Fitting a Minibinder to a KTSC Domain-Containing Protein

A protein surface that mixes hydrocarbon, charged groups and exposed backbone poses a problem of compensation: each polar group that a binder strips of water needs a new partner, while nonpolar side chains must fit without crowding. The KTSC domain-containing protein from Xanthocytophaga presents such a surface, spread over helices, strands and loops. The structures and binding outcomes described here all come from computation, and none is measured.

Target sequence: MLLKTLHDNHVFSLPDMDKINRLVDNWADGTTYIVEVATPTMYRFYRYHLPEEFSNEFQQAQQMVNIVSAVEETFMLKKQRKKQERLLRK

Starting binder, 91 residues: SEEEEEEEEERFREILKFFLERRAAYRAENPPDRRGRYRELEPPPELSLEELERAADDGFLVKVSDEDADEDDGPPAVPYPAGKVVRLERQ

In silico complex, binder last:
Amino acid sequence: MLLKTLHDNHVFSLPDMDKINRLVDNWADGTTYIVEVATPTMYRFYRYHLPEEFSNEFQQAQQMVNIVSAVEETFMLKKQRKKQERLLRK
Amino acid sequence: SEEEEEEEEERFREILKFFLERRAAYRAENPPDRRGRYRELEPPPELSLEELERAADDGFLVKVSDEDADEDDGPPAVPYPAGKVVRLERQ
Repeated sequence: MLLKTLHDNHVFSLPDMDKINRLVDNWADGTTYIVEVATPTMYRFYRYHLPEEFSNEFQQAQQMVNIVSAVEETFMLKKQRKKQERLLRK
Repeated sequence: SEEEEEEEEERFREILKFFLERRAAYRAENPPDRRGRYRELEPPPELSLEELERAADDGFLVKVSDEDADEDDGPPAVPYPAGKVVRLERQ
């Protein structure tokens, strides 16, 4: 589920916002999301400022929102599962 | 089982070590500009699903951070406390 979702949103190849968003020089307050991807042989990162605001204009901003949401959901589910397993062992 | 859980944690730590080593190498090879901003000239080519599945077998980490107070546009300087890290696995 997670791996296919990330693949569909190009988790490995998504371009950094410097390649897409010409509004970088007109920053406002808000959240910048950063995604880092790594294998044993490579590392890269990309960032998008307020990707929800630009998702209607740039498909890559929507893909960033999808990646962030999927990773956060998976992380929280794994954290909750480990908590339950520790409680059941006790 | 407890032994299986310990093996998974050990493998995760090994993969995290590769992540930190790769990030350090990246920073050495890709210096930021004066404002600390990274400029990537070309994104890498897309991986097929099969290629991504093979990368997952060897260790593939994704980390998400959501910091506006940091104001650092380069790779995050603090390795652990601010992000959510997941290891990708075959489904």

Each mutant is built on the template, the best design up to that point, and compared with it. Substitutions always belong to the binder, and the target's residues are marked as such.

The P44→A/L52→F/E67→D mutant is predicted to engage the target less strongly than the template does. In the binder's second helix, F52 adds target L6 and V11 to the leucine's contacts, and D67 gains a hydrogen bond to the backbone of target T32. However, the small loop residue A44 no longer reaches target R44, and binder K84 loses its salt bridge to target E72. The losses may outweigh the gains, but no single substitution can be blamed.

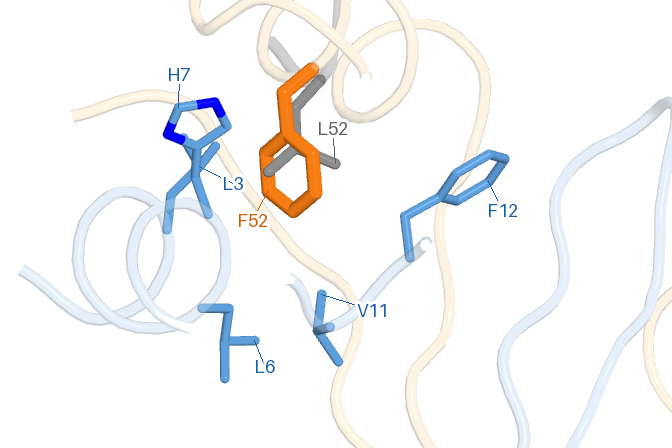
L52→F beside target L3, L6, H7, V11 and F12, with the old side chain gray, the new one orange and target residues blue. Dashes in these pictures mark polar contacts in a single prediction; the text follows the consensus of the predictions, so the two can differ.

The binder is next changed by E40→W/V64→Y/L88→A, with no net effect on predicted binding. W40 trades a salt bridge with target R44 for packing against target D16 and K19. On the binder's first strand, Y64 adds target Y33, while A88 almost withdraws from target L2 and L6. These changes may offset one another, and the template is retained.

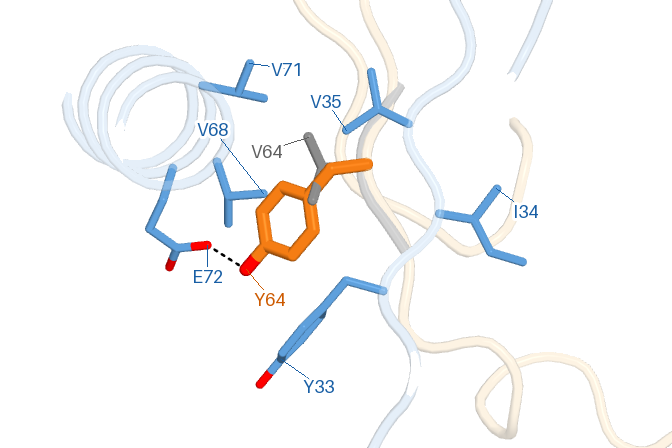
V64→Y among target Y33, V68, V71 and E72.

When K84→S is set against the template, its computed binding is far inferior. The lysine, on the binder's second strand, lies against target E72 and F75 and forms a salt bridge with the glutamate. Serine offers neither the long hydrocarbon stem nor the charge, which probably explains why the mutant cannot be placed reliably on the target.

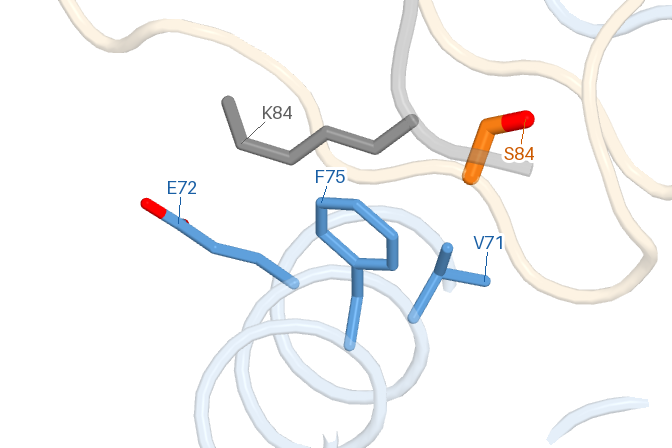
K84→S near target V71, E72 and F75.

With F18→N introduced, the predicted affinity rises. Both side chains rest against target P40 from the binder's first helix, so that contact does not explain the gain. Elsewhere, binder E46 acquires a hydrogen bond to target S13 and binder F60 meets target A38, suggesting a small resettling of the interface. This mutant becomes the template.

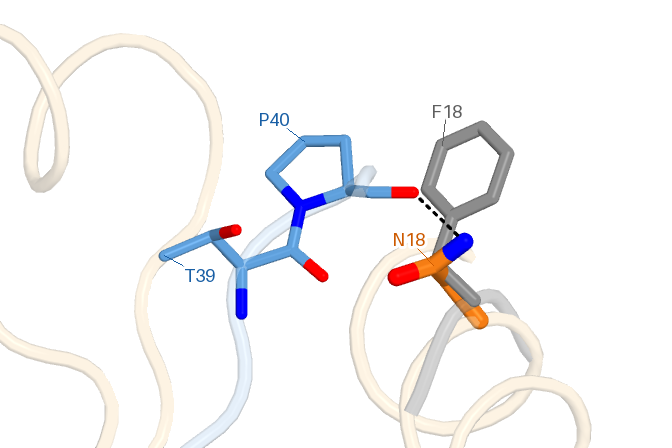
F18→N next to target T39 and P40.

For Y38→L/V64→L/E89→L, the model gives greatly impaired binding. L38 still touches target F45 but lacks the tyrosine's backbone-mediated hydrogen bond to target R47, and position 89 has little contact either way. L64 adds target Y33, yet binder V62 and V86 lose their contacts with target V71 and F75. Extra bulk alone is a doubtful cause, since the earlier mutant containing Y64 holds level.

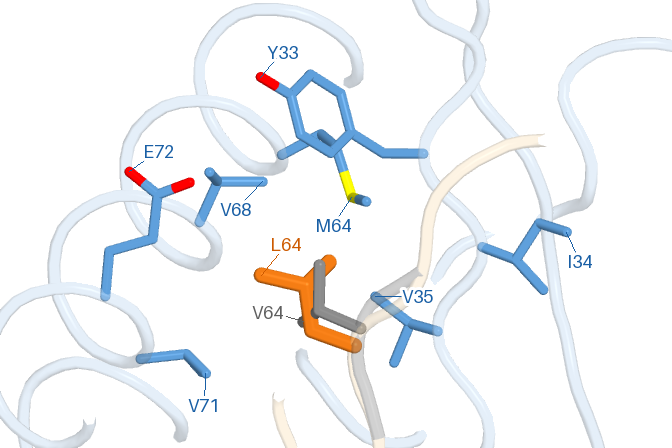
V64→L among target Y33, V68, V71 and E72.

With K63→I/V85→L/R87→E, binding is expected to decrease relative to the template. I63 preserves the backbone pairing between the binder's first strand and target E36, but gives up the lysine's packing and salt bridge there. L85 remains peripheral, and E87 gains a backbone-mediated hydrogen bond to target K78. The lost charge pair is a plausible cause, although it is not tested alone.

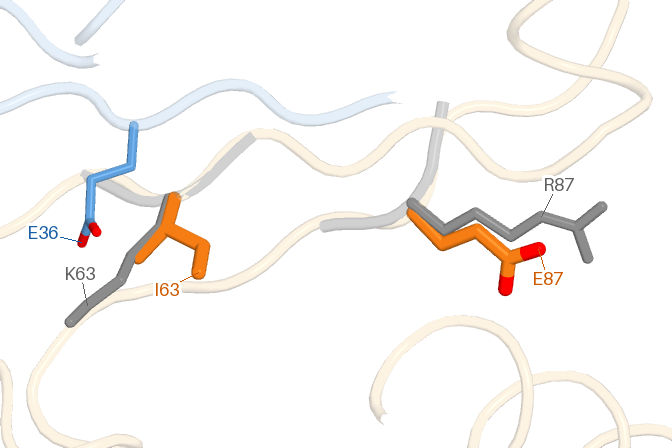
K63→I and R87→E, with target E36 drawn.

The R22→I mutant is predicted to engage the target far less strongly than the template does. From the first helix, arginine extends along target P40, T41 and M42, whereas the shorter, branched isoleucine meets only target Y43. Binder Y38, E40 and D58 also lose contacts, so this template seems to rely on the arginine to hold the surrounding interface in place.

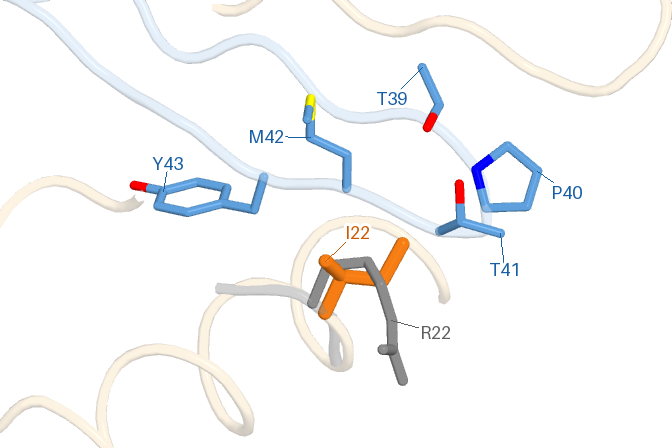
R22→I beside the target segment from T39 to Y43.

The binder is changed by R39→Y/D58→E/K84→Y, and a severe impairment of binding is predicted. The substitutions remove the salt bridges from R39 to target D18 and from K84 to target E72, and lengthen a residue that lies against target P40. No dependable bound arrangement emerges. The result is consistent with a need for lysine at 84, though the other substitutions may contribute.

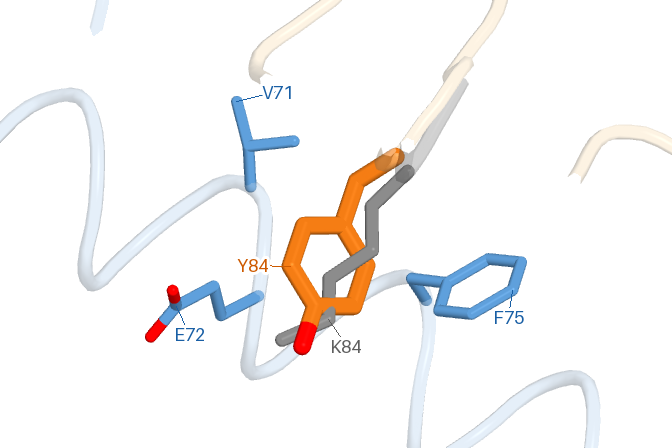
K84→Y near target V71, E72 and F75.

Compared with the template, E40→P/L41→T/P44→I is superior in modelled binding. All three lie in the long loop after the first helix. P40 gives up the salt bridge to target R44 and rests on target D16. Where leucine only grazes target K19, T41 lies along target Y43, R44 and F45 and hydrogen-bonds to the latter two. I44 adds packing against target M42 and, having the amide hydrogen that proline lacks, pairs with the backbone of target F12. Together they appear to fasten the loop more closely, and all are carried forward.

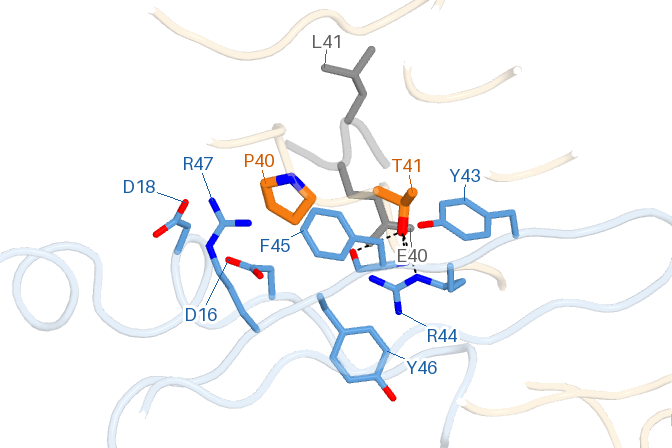
E40→P and L41→T beside target D16, D18 and the strand from Y43 to R47.

With I44→L/L61→A/K63→H introduced, the computed affinity falls. L44 keeps the same partners as isoleucine, A61 and H63 maintain backbone pairing with target A38 and E36, and the histidine adds a hydrogen bond to E36. The visible losses lie elsewhere, including the contact of binder F19 with target Y43, so the substituted residues offer no clear explanation.

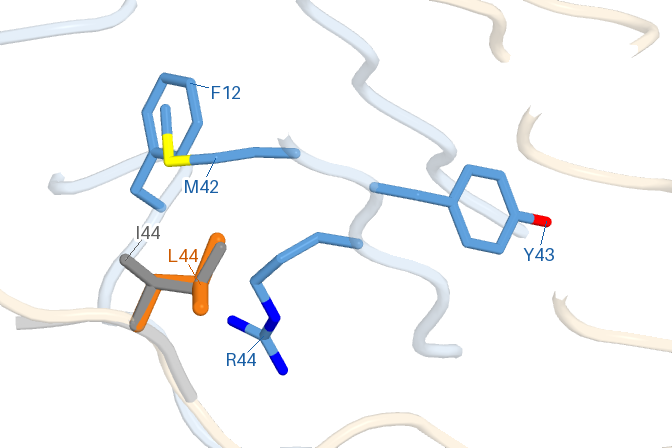
I44→L among target F12, M42, Y43 and R44.

The model's result for I44→W is impaired binding. Tryptophan retains the backbone hydrogen bond and the packing against target F12, M42 and R44, but binder A55 and F60 part from target T39. The large ring may be accommodated only by shifting nearby parts of the binder.

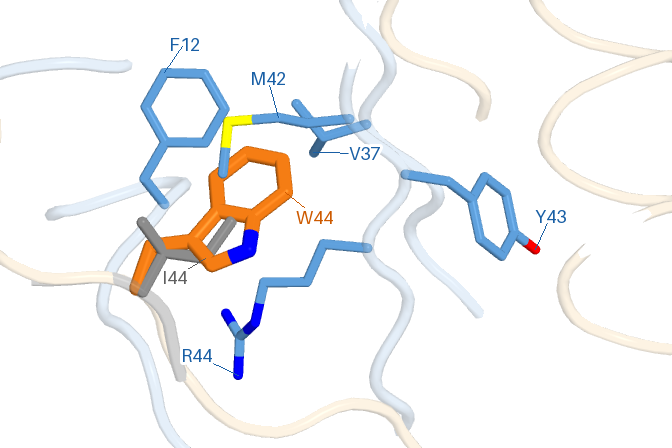
I44→W among target F12, V37, M42, Y43 and R44.

With E42→P, binding is expected to decrease relative to the template. Proline preserves this loop position's backbone-mediated hydrogen bond to target R44 but cannot replace the salt bridge to target K19. Binder L49 also loses its hydrogen bond to target H7. The missing charge, the stiffer backbone or both may be responsible.

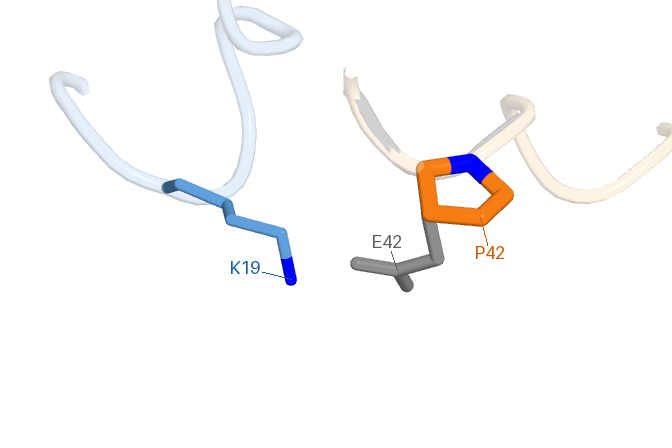
E42→P near target K19.

The R22→I mutant, now made on the template with the remodelled loop, is predicted to engage the target about as strongly as that template does. Isoleucine forfeits hydrogen bonds to the backbone of target T39 and P40 but touches both target P40 and Y43. The contrast with its earlier effect suggests that the new loop makes the binder less dependent on arginine here. The template is unchanged.

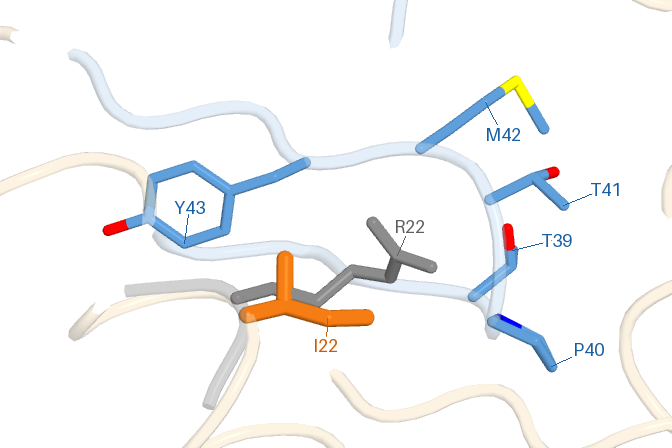
R22→I beside target T39, P40, T41, M42 and Y43.

The binder is changed by F19→W, and the predicted consequence is impaired binding. From the first helix, both rings lie against target E36, A38 and Y43. The contacts leave the decline unexplained, though the larger indole may fit this strand surface less comfortably.

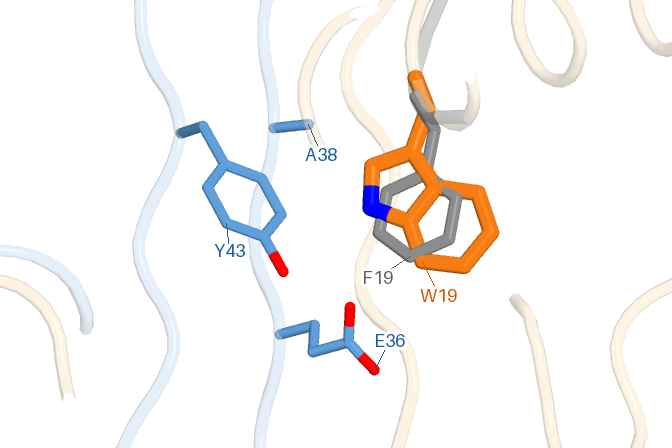
F19→W against target E36, A38 and Y43.

Set against the template, S65→W/E67→L/Q91→I is far inferior in computed binding. Backbone pairing with target I34 and T32 survives, and W65 adds packing on I34. However, L67 cannot form the glutamate's salt bridge to target R47, and the terminal I91 drifts from target M1 and L3. Binder I44 also loses its backbone bond to target F12. Added hydrophobicity seems a poor exchange for these interactions.

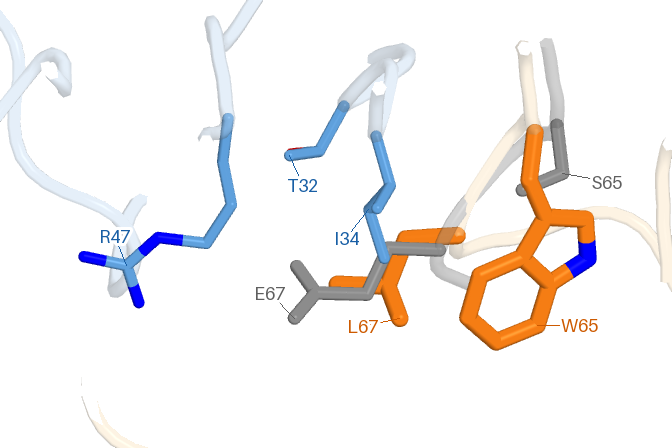
E67→L and S65→W near target T32, I34 and R47.

With E5→S/D70→K/K84→S introduced, the predicted affinity falls steeply. S5 loses the salt bridge from the first helix to target R89, and position 70 makes no lasting contact in either form. S84 abandons target E72 and F75 and only brushes target V71. Because K84→S alone is so damaging on an earlier template, it is the likeliest cause.

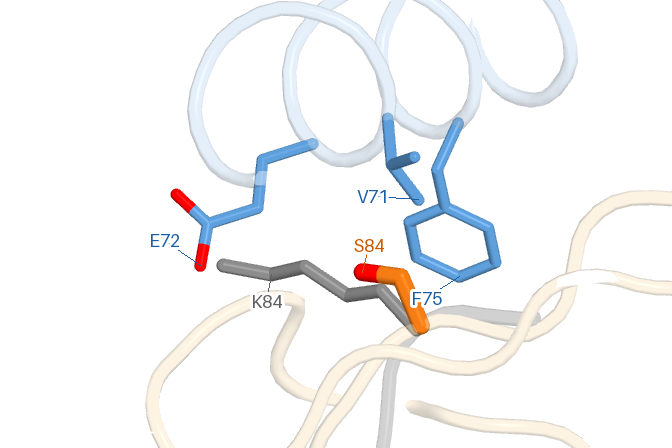
K84→S beside target V71, E72 and F75.

For V85→I, the model gives essentially unaltered binding. Either side chain makes only glancing contact with target F75, although its strand neighbors, binder K84 and V86, both lie against that ring. An extra carbon here probably has little to act on, and valine is kept.

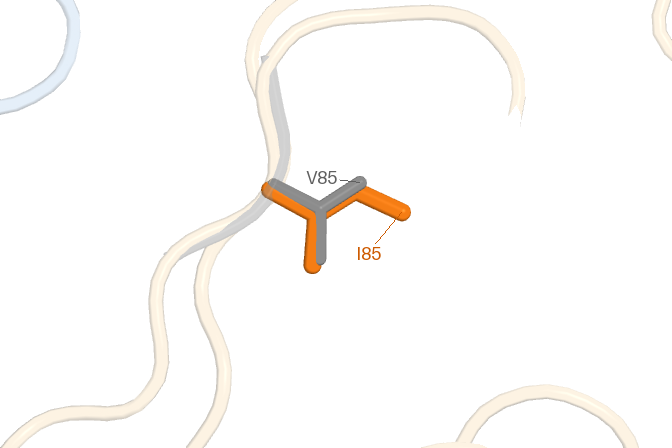
V85→I, with no target residue near enough to be drawn.

With F19→M/R22→Q/L52→M, binding is expected to increase relative to the template. M19 keeps target A38 and Y43 while releasing the charged target E36. Q22 stays against target Y43 and hydrogen-bonds to the backbone of target T39 and M42. M52 adds target L6 to a patch comprising target L3, H7 and F12. Elsewhere, binder E9 gains a salt bridge to target K82, while binder L47 and L49 lose hydrogen bonds to target H7. Flexible, unbranched side chains may suit these surfaces, but the credit belongs to the set, which is carried forward.

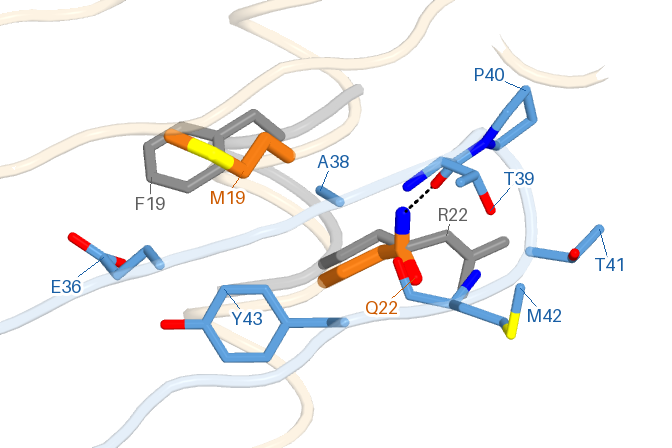
R22→Q and F19→M beside target E36 and the segment from A38 to Y43.

The best design overall therefore carries F18→N/F19→M/R22→Q/E40→P/L41→T/P44→I/L52→M. Its interface is modelled with confidence, and it is predicted to bind far better than the starting binder.

Final binder: SEEEEEEEEERFREILKNMLEQRAAYRAENPPDRRGRYRPTEPIPELSLEEMERAADDGFLVKVSDEDADEDDGPPAVPYPAGKVVRLERQ

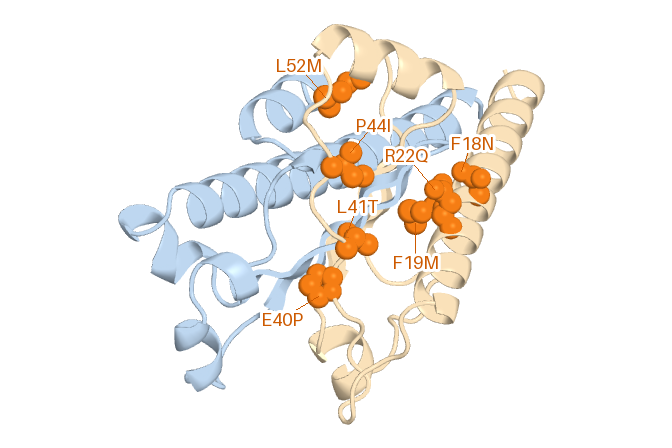
The whole final complex, with the target pale blue, the binder pale orange and side chains that differ from the start shown as orange spheres.

The predictions favor a binder that pairs with this target's backbone in two regions. Binder residues 61, 63, 65 and 67 run along target A38, E36, I34 and T32, while the long loop meets target F45 and F12. That loop does best with proline at 40, a small hydrogen-bonding threonine at 41 and isoleucine at 44, judged as a group. Nonpolar side chains at binder positions 52, 60, 62, 64, 86 and 88 cover the hydrophobic surface that includes target L3, L6, F12, V37, V71 and F75. On the first helix, the models prefer asparagine to phenylalanine at 18, and favor methionine at 19 with glutamine at 22 when these accompany methionine at 52.

Among the charges, the clearest predicted need is lysine at binder position 84, with its stem against target F75 and its amino group paired with target E72. Glutamate at 42, facing target K19, is also favored, and more tentatively so are lysine at 63 and glutamate at 67, facing target E36 and R47. The predictions argue against removing these charges, against tryptophan at 19 or 44, and against shortening residue 22 to isoleucine unless the rest of the interface can compensate.